Side-chain edits in a nanobody against coenzyme A disulfide reductase

The target, from a bacterial coenzyme A disulfide reductase: MWAAGDCAETFHLVSRRPAYIPLGTTANKQGRICGINIGGGYARFPGVVGTAITKFCQTEIARTGLSEREAQALGFEYGVARIEDRTRARYYPDSARIVVKLLAEKGSGRLLGAQIVGGPGAGKRIDVVAAALHAGMRVDEFMYLDLAYAPPFSPVWDPLLIAARKAAEQV

The starting nanobody: QVQLVESGGGLVQPRGSLRLSCAASGFTDDYIVYSWYRQAPGKEREMVSTIISEIGYTNYSDSVKGRFTISRDNAKNTVYLHMNSLKPEDTAVYYCNAWNPGINPWGQGTQVTVSS

Residues are numbered sequentially along each chain, not by an antibody scheme. All structures and binding effects here are computed, and none has been measured.

The starting design lies mainly across the target's β-strands. In CDR1, D30 rests against target R69, while Y31 and V33 meet target I61. CDR2 contributes I52 and I55 against target V117, a salt bridge from E54 to target K101, and Y57 against target T59. In CDR3, W99 touches target T54. Each candidate is made from, and compared with, the parent sequence, meaning the best design so far.

1. Y31→L replaces a CDR1 tyrosine that lies against target I61 and Q115. Predicted affinity rises, and the edit enters the parent sequence. Leucine keeps both contacts and adds target R63, while the nanobody shifts and its D30 forms a salt bridge with that arginine. A smaller aliphatic side chain may let the loop settle better on the strands.

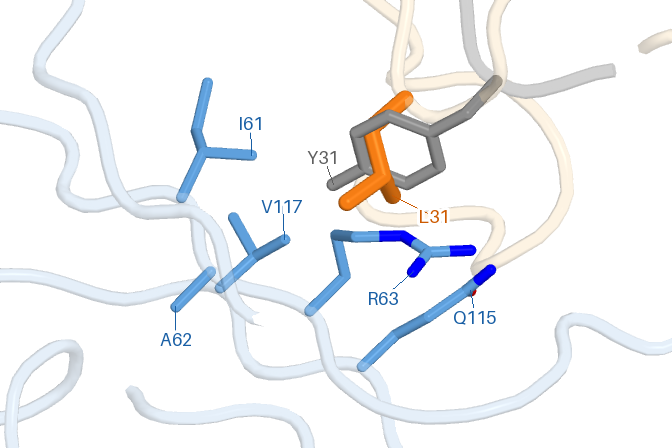
Y31→L near target I61, R63 and Q115, with the old side chain gray, the new one orange and target residues blue. The close-ups each come from a single predicted structure, whose polar contacts are dashed; the text goes by what most predictions agree on, which may be fewer bonds.

2. I52→V and E54→D each shorten a CDR2 side chain. I52 touches target I61 and V117; E54 hydrogen-bonds to target Q115, K101 and the R69 backbone. The pair raises predicted affinity and is carried forward. Valine preserves the hydrophobic contacts, and both D54 and binder D30 now form salt bridges with target R69. Better charge pairing is a plausible cause, though neither edit is tested alone.

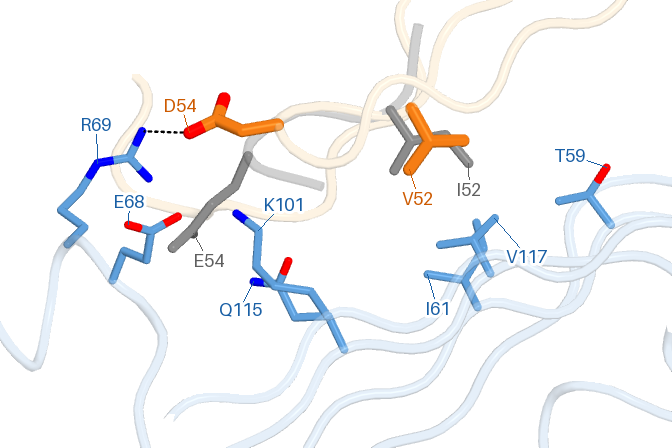
I52→V and E54→D with target I61, R69, K101 and V117.

3. V33→P alters a CDR1 contact with target F56, and Y57→V removes a CDR2 ring spanning target T59, R97, V99, V117 and G118. Predicted affinity rises, so both edits join the parent sequence. Proline touches target F56 and I61, while valine retains only T59. The nanobody repositions, bringing its D29 to target S67 and R69. That new polar anchor may outweigh the lost packing, but credit cannot be divided between the edits.

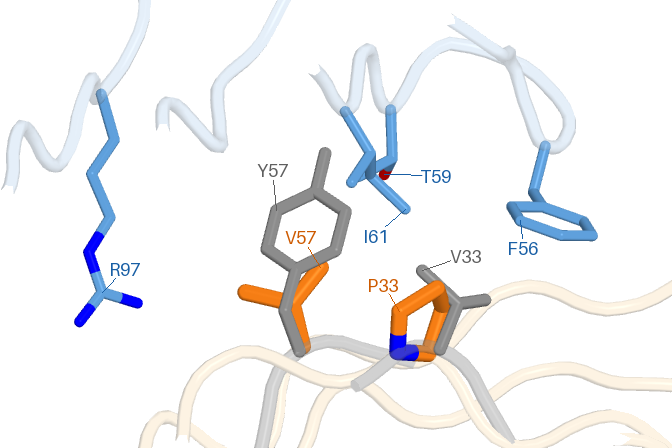
V33→P and Y57→V with target F56, T59, I61 and R97, the old binder overlaid on the new pose.

4. D29→T and L31→F both edit CDR1. D29 hydrogen-bonds to target S67 and the R69 backbone and forms a salt bridge with R69; L31 now sits against target V99, K101 and Q115. Predicted affinity falls sharply, and the parent sequence stands. In a shifted pose, threonine only grazes the target and phenylalanine lies on target I61, R63 and Q115. Lost charge, added bulk or both could be responsible.

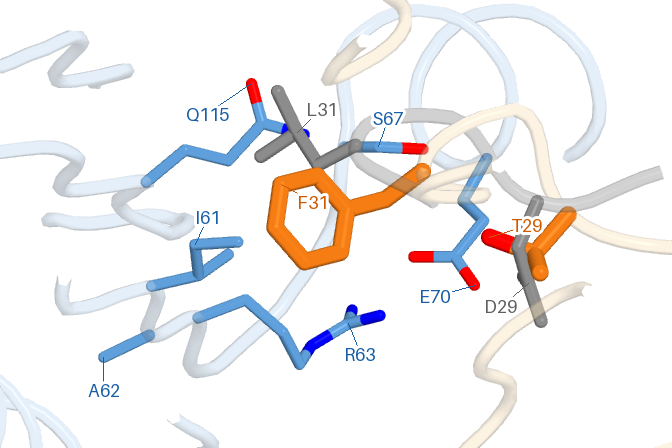
D29→T and L31→F with target I61, R63, S67 and Q115, the old binder overlaid on the new pose.

5. I55→W enlarges the CDR2 residue that rests on target V99 and V117. The result is a large fall in predicted affinity. Tryptophan keeps those partners and spreads to target T59, R97, I98 and G118, while binder D30 loses its packing on target K101. The contacts do not readily explain so large a loss.

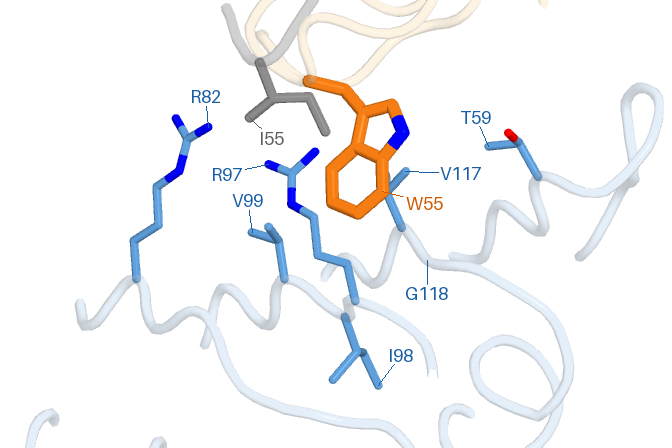
I55→W with target T59, R97, V99 and V117.

6. L31→T puts a small polar residue where leucine meets target V99, K101 and Q115. Predicted affinity drops steeply. Threonine hydrogen-bonds to target R63 and still touches Q115, but the pose moves and binder D29 loses its hydrogen bonds to target S67 and R69. Leucine's nonpolar reach probably helps position the whole loop.

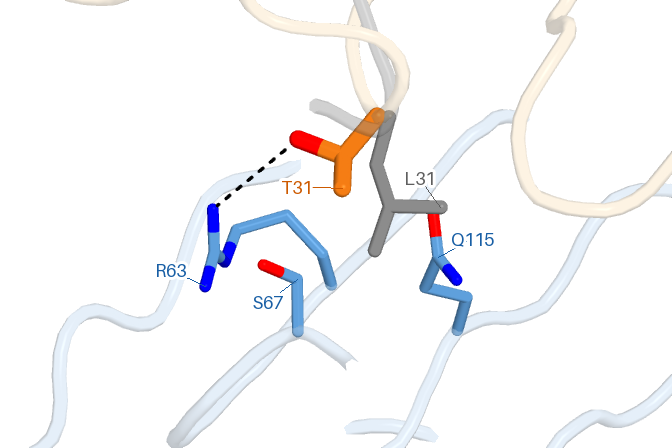
L31→T with target R63, S67 and Q115, the old binder overlaid on the new pose.

7. L31→I swaps the same leucine, on target V99, K101 and Q115, for its isomer. Here too, predicted affinity falls a long way. Isoleucine keeps only target Q115, and binder D29 again loses its hydrogen bonds. Since size and hydrophobicity hardly change, shape is the likely cause: isoleucine, like threonine, branches next to the backbone.

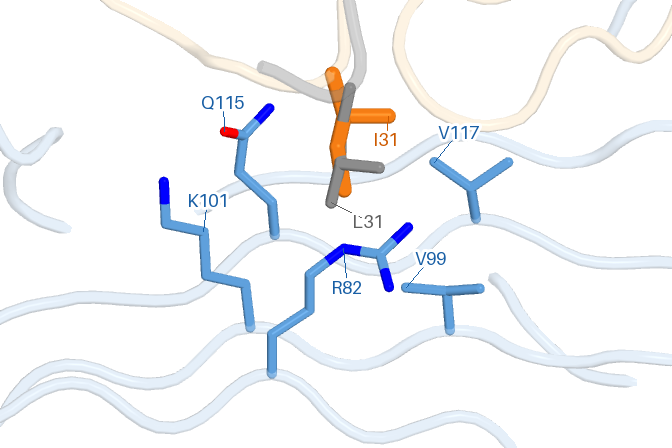
L31→I with target V99, K101 and Q115.

8. D29→N neutralizes the aspartate that engages target S67 and R69. A large fall in predicted affinity follows. Asparagine makes only a backbone hydrogen bond with target K101, and binder D30 loses its salt bridge to target R82. With shape nearly unchanged, the negative charge appears to matter.

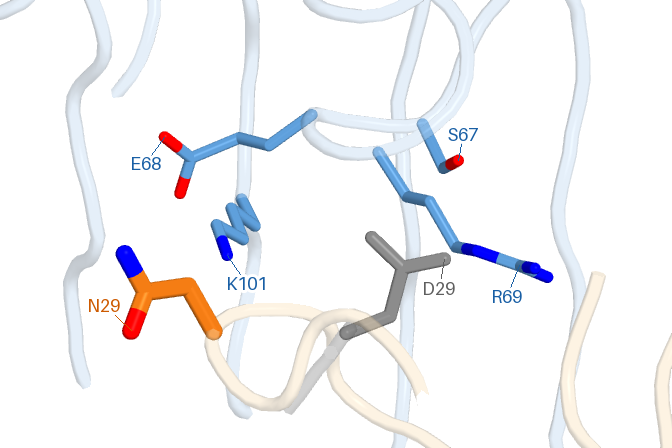
D29→N with target S67, R69 and K101.

9. D29→S shortens the partner of target S67 and R69, while I55→L moves the branch of the side chain on target V99 and V117. Together they lower predicted affinity greatly. The pose shifts, serine scarcely reaches the target, and leucine trades target V99 for K101, Q115 and a backbone hydrogen bond with R82. Losing the aspartate could suffice, so leucine's own effect is unresolved.

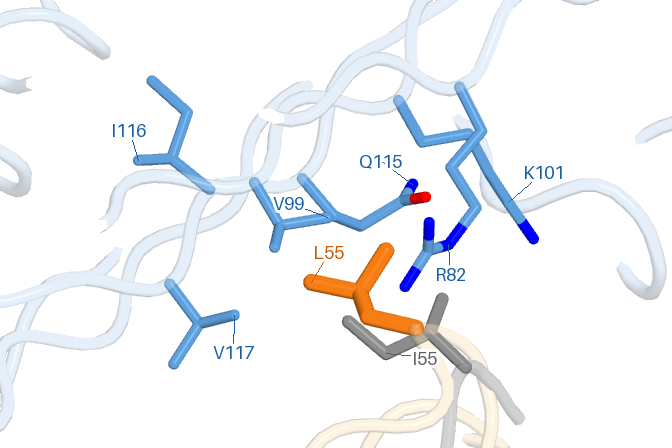
I55→L with target R82, V99, K101 and V117, the old binder overlaid on the new pose.

10. S35→R lengthens a CDR1 residue that only brushes target F56. Predicted affinity falls far below that of the parent sequence. Arginine merely grazes target T54, while binder P33 loses target F56 and binder L31 loses target V99. The long, charged side chain may disturb its neighbours without finding a partner.

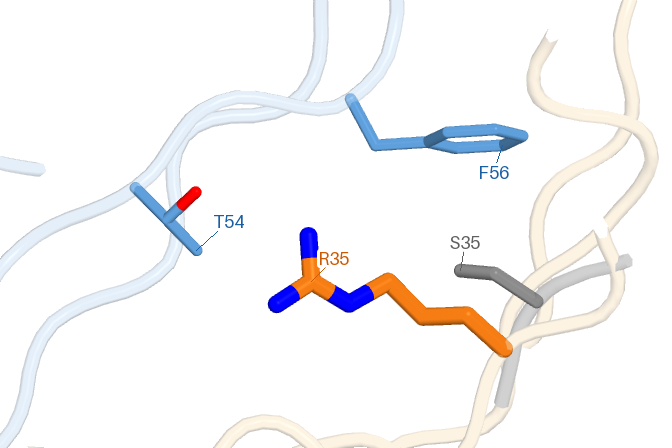
S35→R with target T54 and F56.

11. D29→E extends the acid at target S67 and R69, and P101→N replaces a CDR3 proline lying on target A52 and R63. Predicted affinity falls heavily. Glutamate switches to a salt bridge with target R63, and asparagine hydrogen-bonds to target R63 and E70. These new bonds apparently fail to replace the original anchor and proline packing.

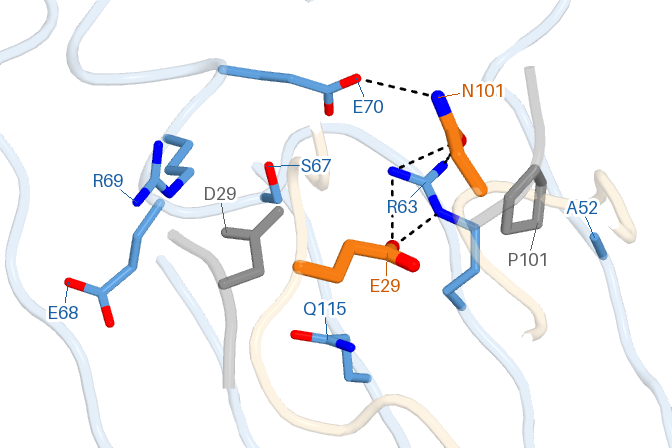
D29→E and P101→N with target A52, R63, R69 and E70.

12. D29→E, again at target S67 and R69, now accompanies N100→T in CDR3, where asparagine lightly touches target R63 and R69. Predicted affinity falls. Glutamate keeps the S67 hydrogen bond and R69 salt bridge but misses the R69 backbone, and threonine makes no lasting contact. The longer acid may fit less well, though threonine could contribute.

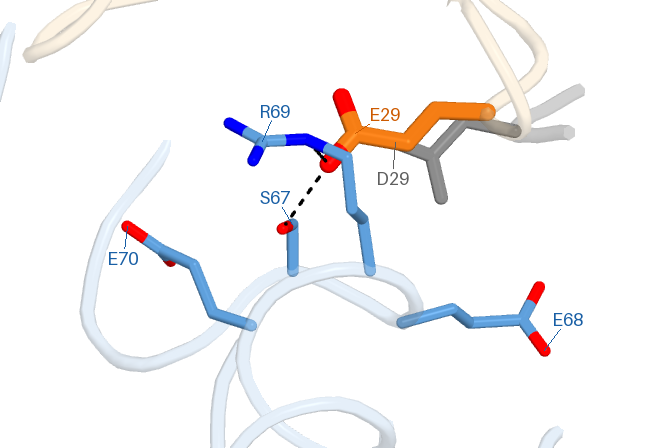
D29→E with target S67, E68 and R69.

13. L31→V trims the residue on target V99, K101 and Q115, and D54→S removes an acid now paired with target R82. The fall in predicted affinity is large. In an altered pose, valine touches target S67 and Q115, serine hydrogen-bonds to target K101 and Q115, and binder D29 loses its salt bridge. Valine fits the pattern of branching near the backbone, but the missing charge may also count.

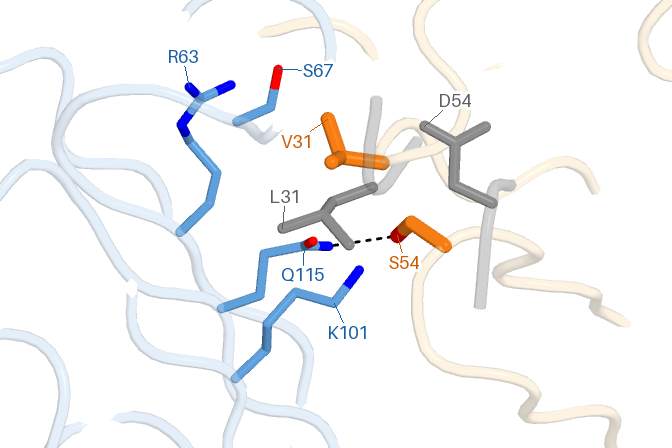
L31→V and D54→S with target S67, K101 and Q115, the old binder overlaid on the new pose.

14. D29→Y puts an aromatic ring in place of the acid bonded to target S67 and R69. Predicted affinity falls markedly. Tyrosine lies against R69 with neither the salt bridge nor the hydrogen bonds, suggesting that packing alone is a poor substitute.

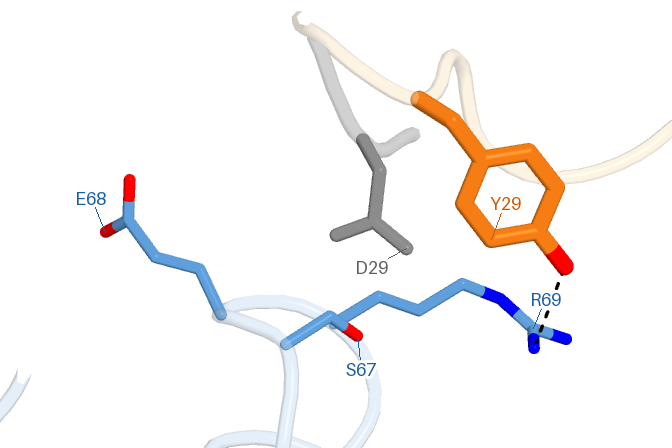
D29→Y with target S67, E68 and R69.

15. D29→S, at target S67 and R69, is paired with W99→Y, whose CDR3 tryptophan covers target A52, I53, T54, I61 and R63. This candidate has lower predicted affinity. Serine loses contact, and tyrosine touches only target F56. As the nanobody shifts, its D30 takes over target S67 and R69, which may cushion the loss.

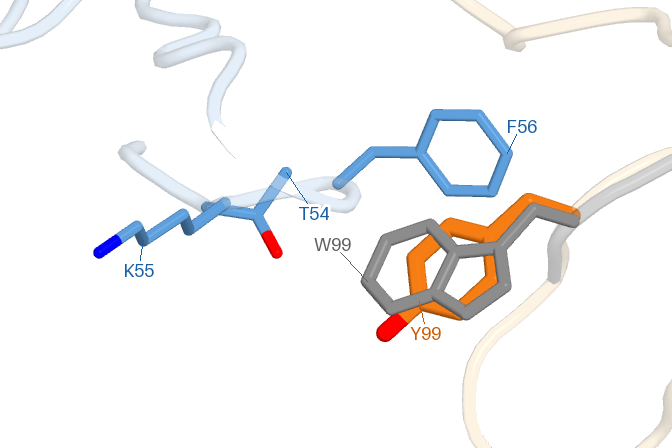
W99→Y with target T54, K55 and F56, the old binder overlaid on the new pose.

16. V57→I adds a carbon to the CDR2 residue touching target T59. Predicted affinity is essentially unchanged, and the parent sequence keeps valine. Isoleucine also reaches target R97, but binder I55 loses target V99, so small gains and losses may cancel.

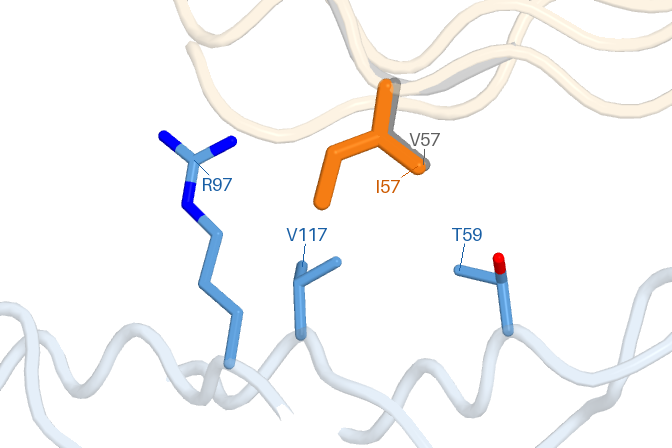
V57→I with target T59, R97 and V117.

17. D30→E lengthens a CDR1 acid that forms salt bridges with target R82 and K101, and V52→Q makes the residue on target V117 polar. Predicted affinity falls substantially. Glutamate loses both bridges; glutamine still meets V117, but binder V57 and N59 leave target T59. Either misplaced charge or disturbed CDR2 packing could explain it.

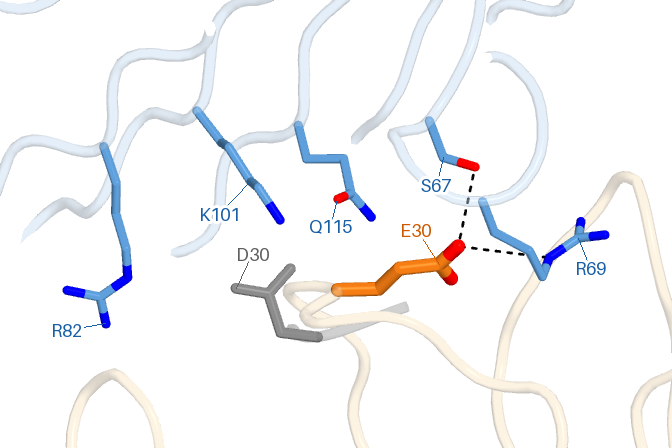
D30→E with target R82, K101 and Q115.

18. I55→M places a flexible, unbranched side chain on target V99 and V117. Predicted affinity falls. In a different pose, methionine keeps both and adds target K101, Q115 and a backbone hydrogen bond with R82. As with tryptophan, wider contact brings no benefit, perhaps because compact isoleucine better suits the surrounding fit.

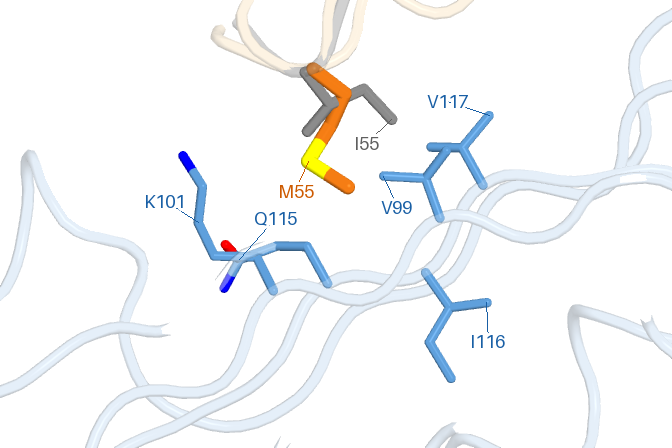
I55→M with target V99, K101, Q115 and V117, the old binder overlaid on the new pose.

The best design overall is candidate 3, carrying Y31→L, V33→P, I52→V, E54→D and Y57→V. Its predicted affinity is far above that of the starting design, and its interface is modelled with confidence.

Its sequence: QVQLVESGGGLVQPRGSLRLSCAASGFTDDLIPYSWYRQAPGKEREMVSTIVSDIGVTNYSDSVKGRFTISRDNAKNTVYLHMNSLKPEDTAVYYCNAWNPGINPWGQGTQVTVSS

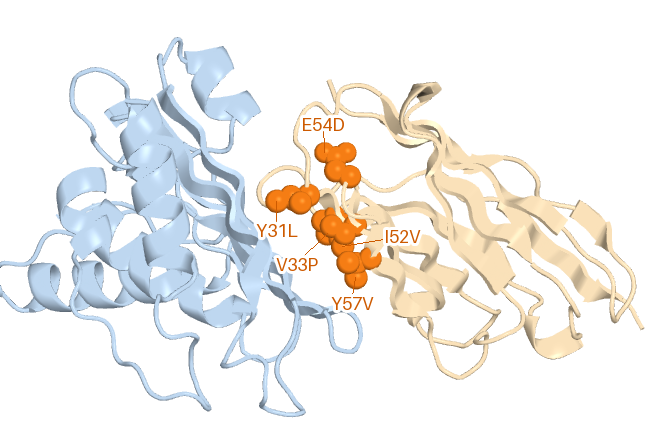
The final complex, with the target pale blue, the binder pale orange and side chains that differ from the start as orange spheres.

The predictions favor short acids in the binder facing the target's basic residues: D29 at target S67 and R69, D30 at target R82 and K101, and D54 at target R82. The evidence is strongest for D29, since the other two are changed only in paired edits.

On the target's strands, the predictions favor nonpolar side chains of particular shapes: binder L31 against target V99, K101 and Q115, and binder I55 against target V99 and V117. Binder P33 on target F56 and I61, V52 on target V117, and W99 and P101 around target A52 and R63 complete the packing, though their separate contributions are untested. Binder position 57 accepts valine or isoleucine. The predictions argue against neutralizing binder position 29, branching near the backbone or an aromatic ring at 31, arginine at 35, and a larger or more flexible residue at 55, even when it touches more of the target.